Target: Metanogen output domain-containing protein, from Candidatus Lokiarchaeota archaeon: MKKNKRVKQLKFIASIFNLALNEIQDTLGFETLTMIFRRVGEASGLSIAEKFKGRYTTIKDFGNALIRYVINPIIGDGKSQLIEEGDKIIFKLDACPYKKAGGFPIQDMSFFCHYTEGMIDTAIKTAFPDLNYQTNPAKLIANGCEHCKFVISKQI

Starting nanobody, numbered sequentially along the chain: QVQLQESGGGLVQAGGSLRLSCAASGSTFSILIMGWYRQAPGKEREFVAAISITGITNYADSVKGRFTISRDNAKNTVYLQMNSLKPEDTAVYYCAVGLLGMSGWRYWGQGTQVTVSS

Here is the predicted structure of the unmutated complex.
Amino acid sequence: MKKNKRVKQLKFIASIFNLALNEIQDTLGFETLTMIFRRVGEASGLSIAEKFKGRYTTIKDFGNALIRYVINPIIGDGKSQLIEEGDKIIFKLDACPYKKAGGFPIQDMSFFCHYTEGMIDTAIKTAFPDLNYQTNPAKLIANGCEHCKFVISKQI
Amino acid sequence: QVQLQESGGGLVQAGGSLRLSCAASGSTFSILIMGWYRQAPGKEREFVAAISITGITNYADSVKGRFTISRDNAKNTVYLQMNSLKPEDTAVYYCAVGLLGMSGWRYWGQGTQVTVSS
């Protein structure tokens, strides 16, 4: 009874969220939607860096914490991993967080990839401010790839 | 664009203290990280300290316990309190900022001289 009422309330909010996404895209364009989600991702990254403050001394350990405590709870245990290739660190996601979280239909769901990129980039830069790292999307499920790959490399 | 104005450098005796300031102006809304580098004659520029917008700090090992970085987000100003100064701290100190959405230290100050006499 109380659970059923709470589910109805969440479905109402999700419905309004979907209508707002469509209205933003229809009225202001896809680029505005991507900018909004980039900024939301950056805000999330700041919050994560604050929550993790003082707990992880390397990007590797911090990145594994992002995988375990932030990403995998959304897309499933074992569905993402941190890969090291030379001086690069790669976030490999085997499922799309937007689809896995029950994201509403939209023609181009790549707007949400800007949230993920912004979250990762900002969290790392905030936690390791003496490191000149760049985060780039190398592969995206939204573009037809089997995985998402966000590559973290040093800017020379 | 962001402009950086450094102040507080000078000559000080070993064991003394100095406080550097660096005020950012212009398009400051995107500043994520503020920090300090230094360059001694004949050496490469080296990291000293950095502070994020959320107050997370990082220090070079050579200055831990002697230097304290802080920032005033309302004034977009970063400070470096330098205590127990040594002749080895003699250098030009540079302020730098990193921005949201960009990699690396995007803007640099012109530097302020710190000279520590024995």

Nothing here has been measured in a laboratory: the structures are computed, and each effect is judged by how a structure prediction model scores the interface.

## Gly98→Glu

The first candidate replaces Gly98, in CDR3, with glutamate. It scores above the starting design and becomes the current lead. Gly98 makes no steady contact with the target, whereas Glu98 packs against the target's Lys125 and forms a salt bridge with it. The opposite charges plausibly account for part of the gain, even though the target's Asp121, also negative, lies close by. The binder also shifts its pose. Ile33 and Tyr37 now reach the target's Leu131, and the Ser52 side chain hydrogen-bonds to the backbone of Thr126. In exchange, Phe47 and Asn58 let go of Asp130, and Ile56 loses Ala49.

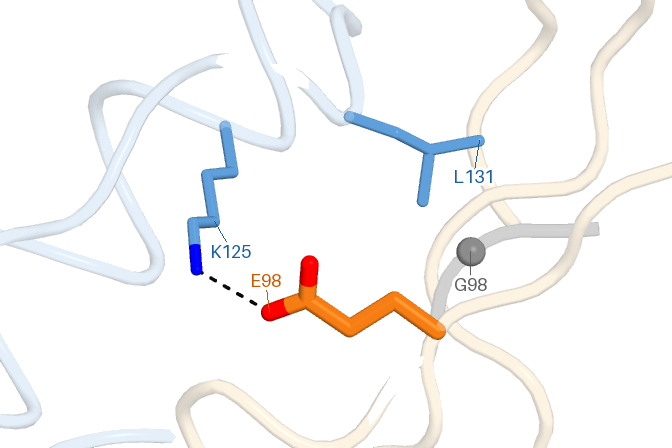
Close-up of Gly98→Glu, with the old side chain in gray, the new one in orange and the target's Lys125 and Leu131 in blue. These views use one predicted model apiece and draw its polar contacts as dashes; the text counts only contacts that most of the models share.

## Ile33→Ala

Here Ile33, in CDR1, is cut back to alanine, and the predicted loss is large. The current lead stays. Ile33 packs against three target residues: Lys125 on a helix, and Pro129 and Leu131 on the neighbouring loop. With alanine, the model no longer settles on a reliable placement, so no new contacts can be read. A likely reason is that alanine is too small to fill the space isoleucine occupies.

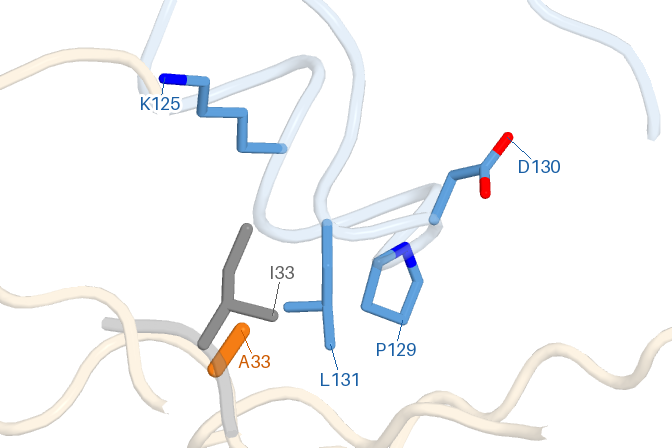
Close-up of Ile33→Ala, with the target's Lys125, Pro129, Asp130 and Leu131.

## Val97→Ile

This candidate exchanges Val97, in CDR3, for the slightly larger isoleucine. The replacement is predicted to be tolerated, with no real change, and it is not carried forward. Valine sits at the margin of the interface, only grazing the target's Leu131, and isoleucine does the same. Both are hydrophobic, and the extra carbon seems to find nothing new to touch.

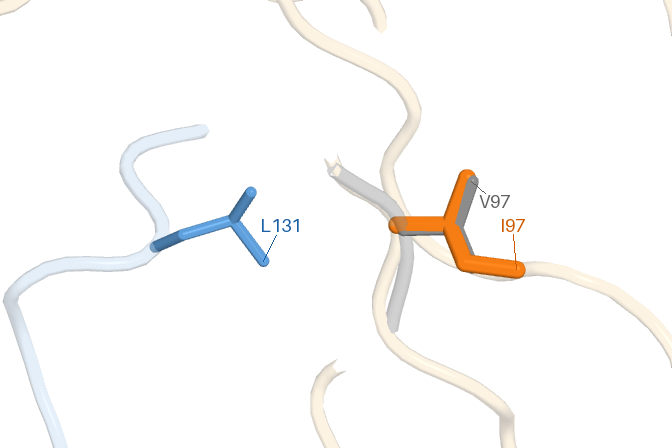
Close-up of Val97→Ile, with the target's Leu131.

## Ala50→Phe

Ala50, in CDR2, becomes phenylalanine, a replacement predicted to be severely damaging. The current lead is kept. Alanine packs closely against the target's Pro129. The phenylalanine version gives no dependable pose, so its contacts remain unknown. The simplest inference is one of size: a bulky aromatic ring probably does not fit where a single methyl group sits against the target.

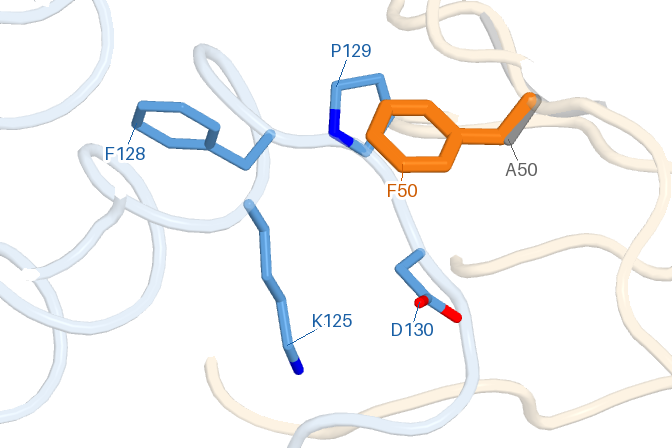
Close-up of Ala50→Phe, the variant laid onto the earlier design's pose, with the target's Lys125, Phe128, Pro129 and Asp130.

## Phe29→Glu

In this candidate Phe29, in CDR1, gives way to glutamate. It scores far below the current lead, which remains in place. Phe29 lies against the target's Arg39, on a helix. On charge alone, glutamate might be expected to suit an arginine, yet the model finds no trustworthy arrangement for it. Losing a large hydrophobic side chain may matter more here than gaining an opposite charge, though the contacts cannot confirm this.

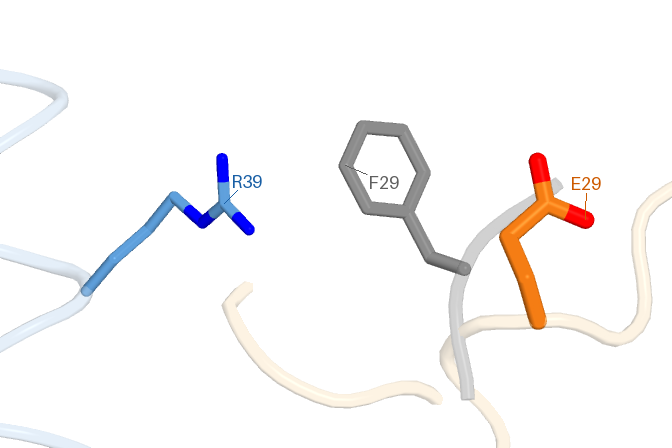
Close-up of Phe29→Glu, with the target's Arg39.

## Thr54→Asn

Thr54, in CDR2, is replaced by asparagine. The modelled interaction gets stronger, and this candidate becomes the current lead. Threonine only packs against the target's Thr126. Asn54 gives up that contact, but its side chain hydrogen-bonds to Glu50 and its backbone hydrogen-bonds to Lys53. A polar amide suits this polar patch, which probably contributes to the gain. Elsewhere, Phe47 packs on Asp130 again, and the Arg106 side chain hydrogen-bonds to the backbone of Tyr133, although it also comes near the like-charged Lys125.

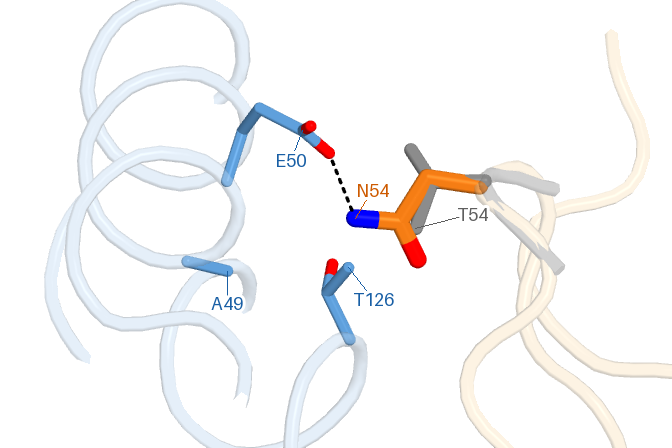
Close-up of Thr54→Asn, with the target's Ala49, Glu50 and Thr126.

## Ile56→Leu

Ile56, also in CDR2, is exchanged for leucine, its isomer. The two score about level, so the current lead does not change. Isoleucine packs on the target's Lys53, Thr126 and Ala127; leucine keeps Lys53 and Ala127 but drops Thr126. With size and hydrophobicity essentially conserved, the loss of one packing contact appears to cost little.

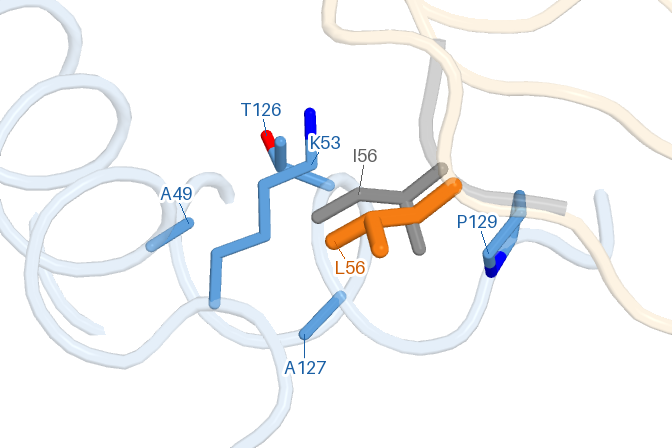
Close-up of Ile56→Leu, with the target's Ala49, Lys53, Thr126, Ala127 and Pro129.

## Ile33→Leu

Position 33 is revisited, this time with leucine. The outcome is neutral, and isoleucine stays in the current lead. Leu33 packs on the same three target residues as before: Lys125, Pro129 and Leu131. The only recorded difference is that the binder's Ala96 no longer touches Leu131. A hydrophobic side chain of equal size seems able to do isoleucine's work.

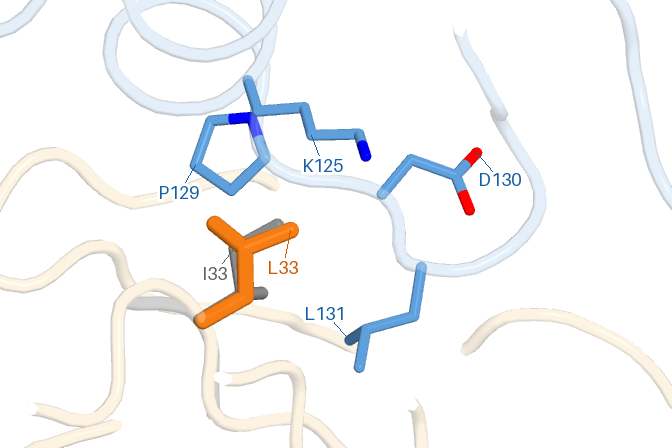
Close-up of Ile33→Leu, with the target's Lys125, Pro129, Asp130 and Leu131.

## Ser30→Arg with Arg106→Lys

Two replacements arrive together: Ser30→Arg in CDR1 and Arg106→Lys in CDR3. The pair is predicted to be advantageous, and both are carried into the current lead. Ser30 has no steady contact, and Arg30 does little more than brush the target's Leu46. At 106, the lysine side chain keeps the hydrogen bond to the backbone of Leu131 and the packing on that residue. It gives up the bond to the backbone of Tyr133, but it is no longer close to the like-charged Lys125. Easing that repulsion may help, but the two replacements were not tested apart, so neither can be credited.

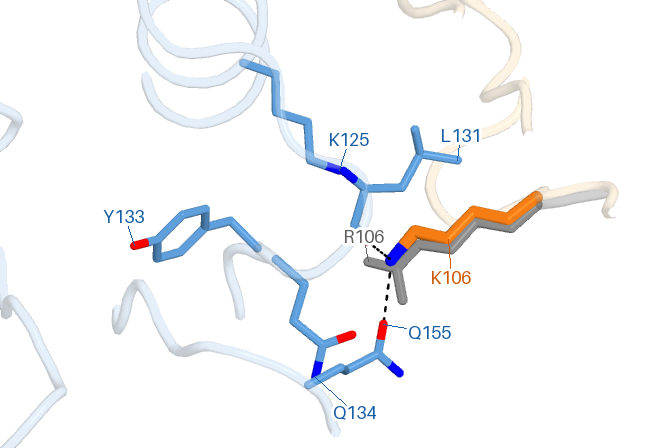
Close-up of Arg106→Lys, with the target's Lys125, Leu131, Tyr133, Gln134 and Gln155.

## Ile33→Met

Methionine takes the place of Ile33 in this candidate, which scores below the current lead and is set aside. Met33 still packs on the target's Pro129 and Leu131, but it exchanges Lys125 for Asp130. Methionine is hydrophobic too, so hydrophobicity alone does not secure this position. Its longer, unbranched shape may fill the space less well.

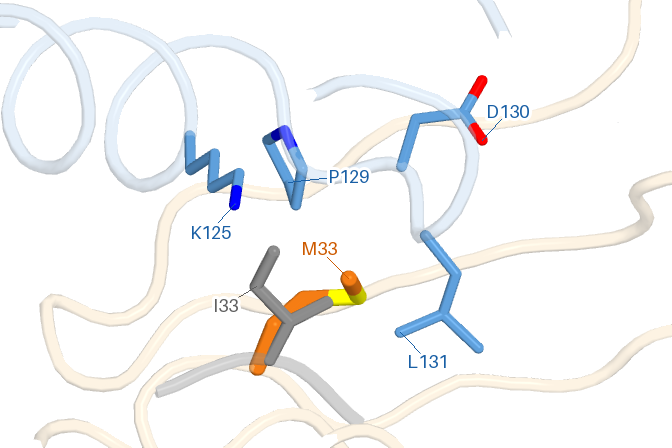
Close-up of Ile33→Met, with the target's Lys125, Pro129, Asp130 and Leu131.

## Ser52→Arg

Ser52, in CDR2, is replaced by arginine, and a large predicted loss follows. The current lead is unchanged. The serine side chain hydrogen-bonds to the backbone of Thr126 while packing on Thr126 and Pro129. No reliable pose emerges with arginine. Its much greater size, at a point where a small residue sits close to the target, is a reasonable explanation.

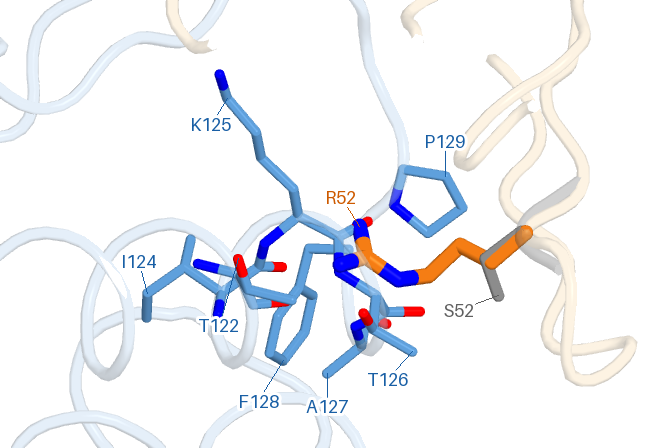
Close-up of Ser52→Arg, the variant laid onto the earlier design's pose, with the target's Thr122, Ile124, Lys125, Thr126, Ala127, Phe128 and Pro129.

## Asn58→Trp

Asn58, at the far end of CDR2, becomes tryptophan. This is predicted to be strongly damaging, and asparagine is retained. The asparagine side chain hydrogen-bonds to the backbone of Pro129 and packs on the same residue. The tryptophan version has no pose that can be trusted. Its bulk probably does not fit in asparagine's place.

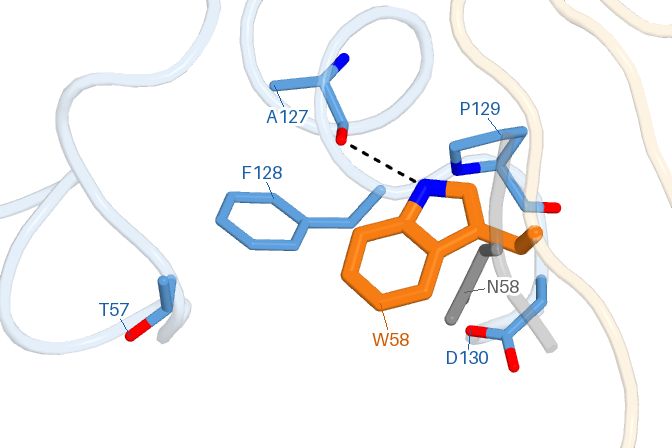
Close-up of Asn58→Trp, with the target's Thr57, Ala127, Phe128, Pro129 and Asp130.

## Ile33→Glu

Glutamate now replaces Ile33. The candidate falls far below the current lead, which stands. Isoleucine's packing on Lys125, Pro129 and Leu131 has no readable successor, because the model is unsure where the binder sits. A charged side chain is a poor substitute for a hydrophobic one against Pro129 and Leu131, and the nearby Lys125 evidently does not compensate.

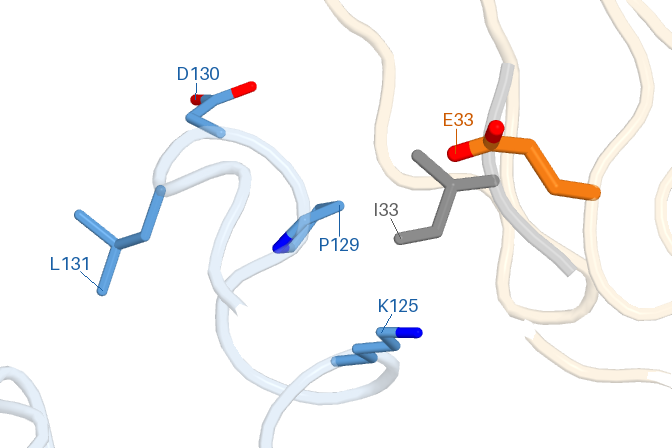
Close-up of Ile33→Glu, with the target's Lys125, Pro129, Asp130 and Leu131.

## Asn58→His

Histidine is tried in place of Asn58, and the modelled interaction gets weaker; the current lead keeps its asparagine. His58 still packs on Pro129 but loses the hydrogen bond to that residue's backbone, which is the likeliest source of the deficit. Ala96 also loses Leu131, though the same loss accompanied the neutral Ile33→Leu.

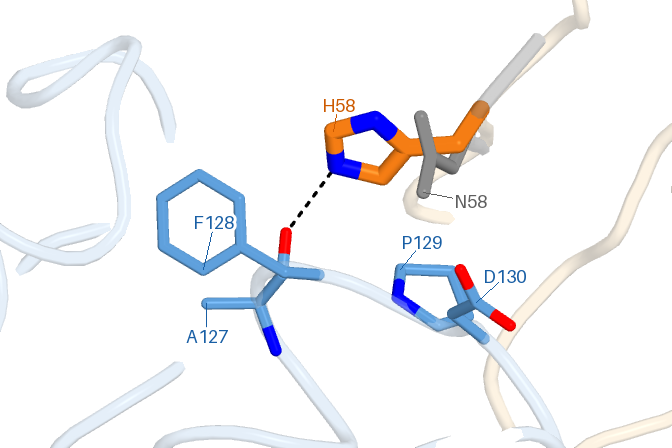
Close-up of Asn58→His, with the target's Ala127, Phe128, Pro129 and Asp130.

## Ser52→Asn with Asn54→Pro

This candidate combines two CDR2 replacements, Ser52→Asn and Asn54→Pro. Together they bring a large predicted loss, and neither is kept. In the current lead, Ser52 bonds to the backbone of Thr126, while Asn54 bonds to Glu50 through its side chain and to Lys53 through its backbone. None of this can be traced in the new model, which lacks a confident placement. Proline's side chain cannot hydrogen-bond to Glu50, a plausible handicap, but the pair leaves the blame undivided.

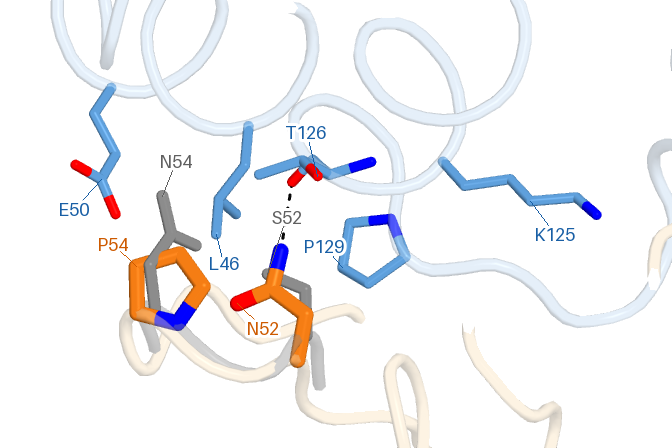
Close-up of Asn54→Pro and Ser52→Asn, with the target's Leu46, Glu50, Lys125, Thr126 and Pro129.

## Ser52→Tyr with Leu100→His

Ser52→Tyr in CDR2 is paired with Leu100→His in CDR3. The pair scores below the current lead and is not adopted. Tyr52 packs on Leu46 and Thr126 but loses serine's hydrogen bond to the backbone of Thr126 and its contact with Pro129. His100 hydrogen-bonds to Glu42, where leucine had packed, and also engages Arg39. The binder shifts, and Ile33 loses both Lys125 and Pro129. Those losses may outweigh the new polar contacts, but the share owed to each replacement is unknown.

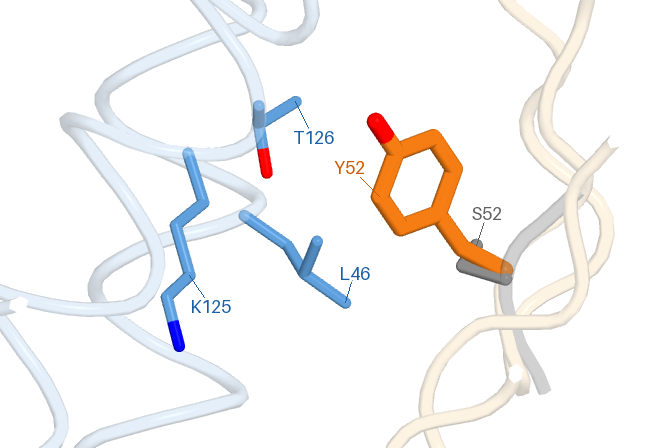
Close-up of Ser52→Tyr, the old binder laid onto the new pose, with the target's Leu46, Lys125 and Thr126.

## The best design

The overall best carries Gly98→Glu, Thr54→Asn, Ser30→Arg and Arg106→Lys. It is predicted to be far better than the starting nanobody, though its modelled interface is only moderately confident.

Final sequence: QVQLQESGGGLVQAGGSLRLSCAASGSTFRILIMGWYRQAPGKEREFVAAISINGITNYADSVKGRFTISRDNAKNTVYLQMNSLKPEDTAVYYCAVELLGMSGWKYWGQGTQVTVSS

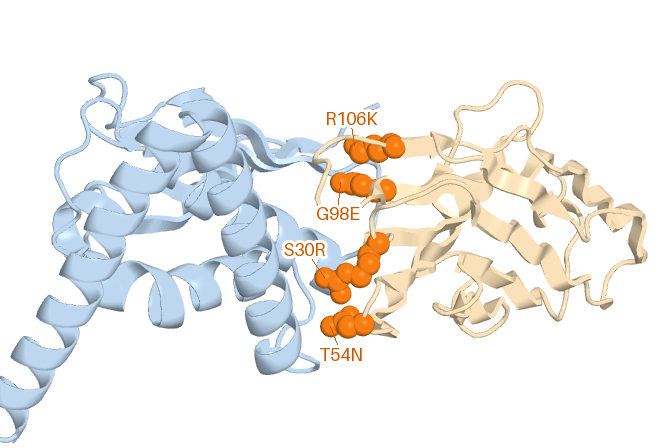
The whole final complex, with the target in pale blue, the binder in pale orange and the side chains that differ from the start as orange spheres.

## What this target wants from a binder

The predictions favor a hydrophobic side chain at position 33, set against the target's Lys125, Pro129 and Leu131. Isoleucine and leucine serve equally, methionine less well, and alanine or glutamate very poorly. Phe29, facing Arg39, is best left aromatic rather than made acidic.

Close to Pro129 and Thr126, compact residues are favored: alanine at 50, serine at 52 and asparagine at 58, the last two also hydrogen-bonding to the target's backbone. Phenylalanine at 50, arginine at 52 and tryptophan at 58 are the replacements to avoid.

Polar chemistry pays where it has a partner: glutamate at 98 for Lys125, and asparagine at 54 for Glu50 and Lys53. Lysine at 106 looks suitable beside Leu131, but its benefit is not separated from that of Arg30. Positions 56 and 97 accept the close hydrophobic swaps tried there and offer little to gain from them.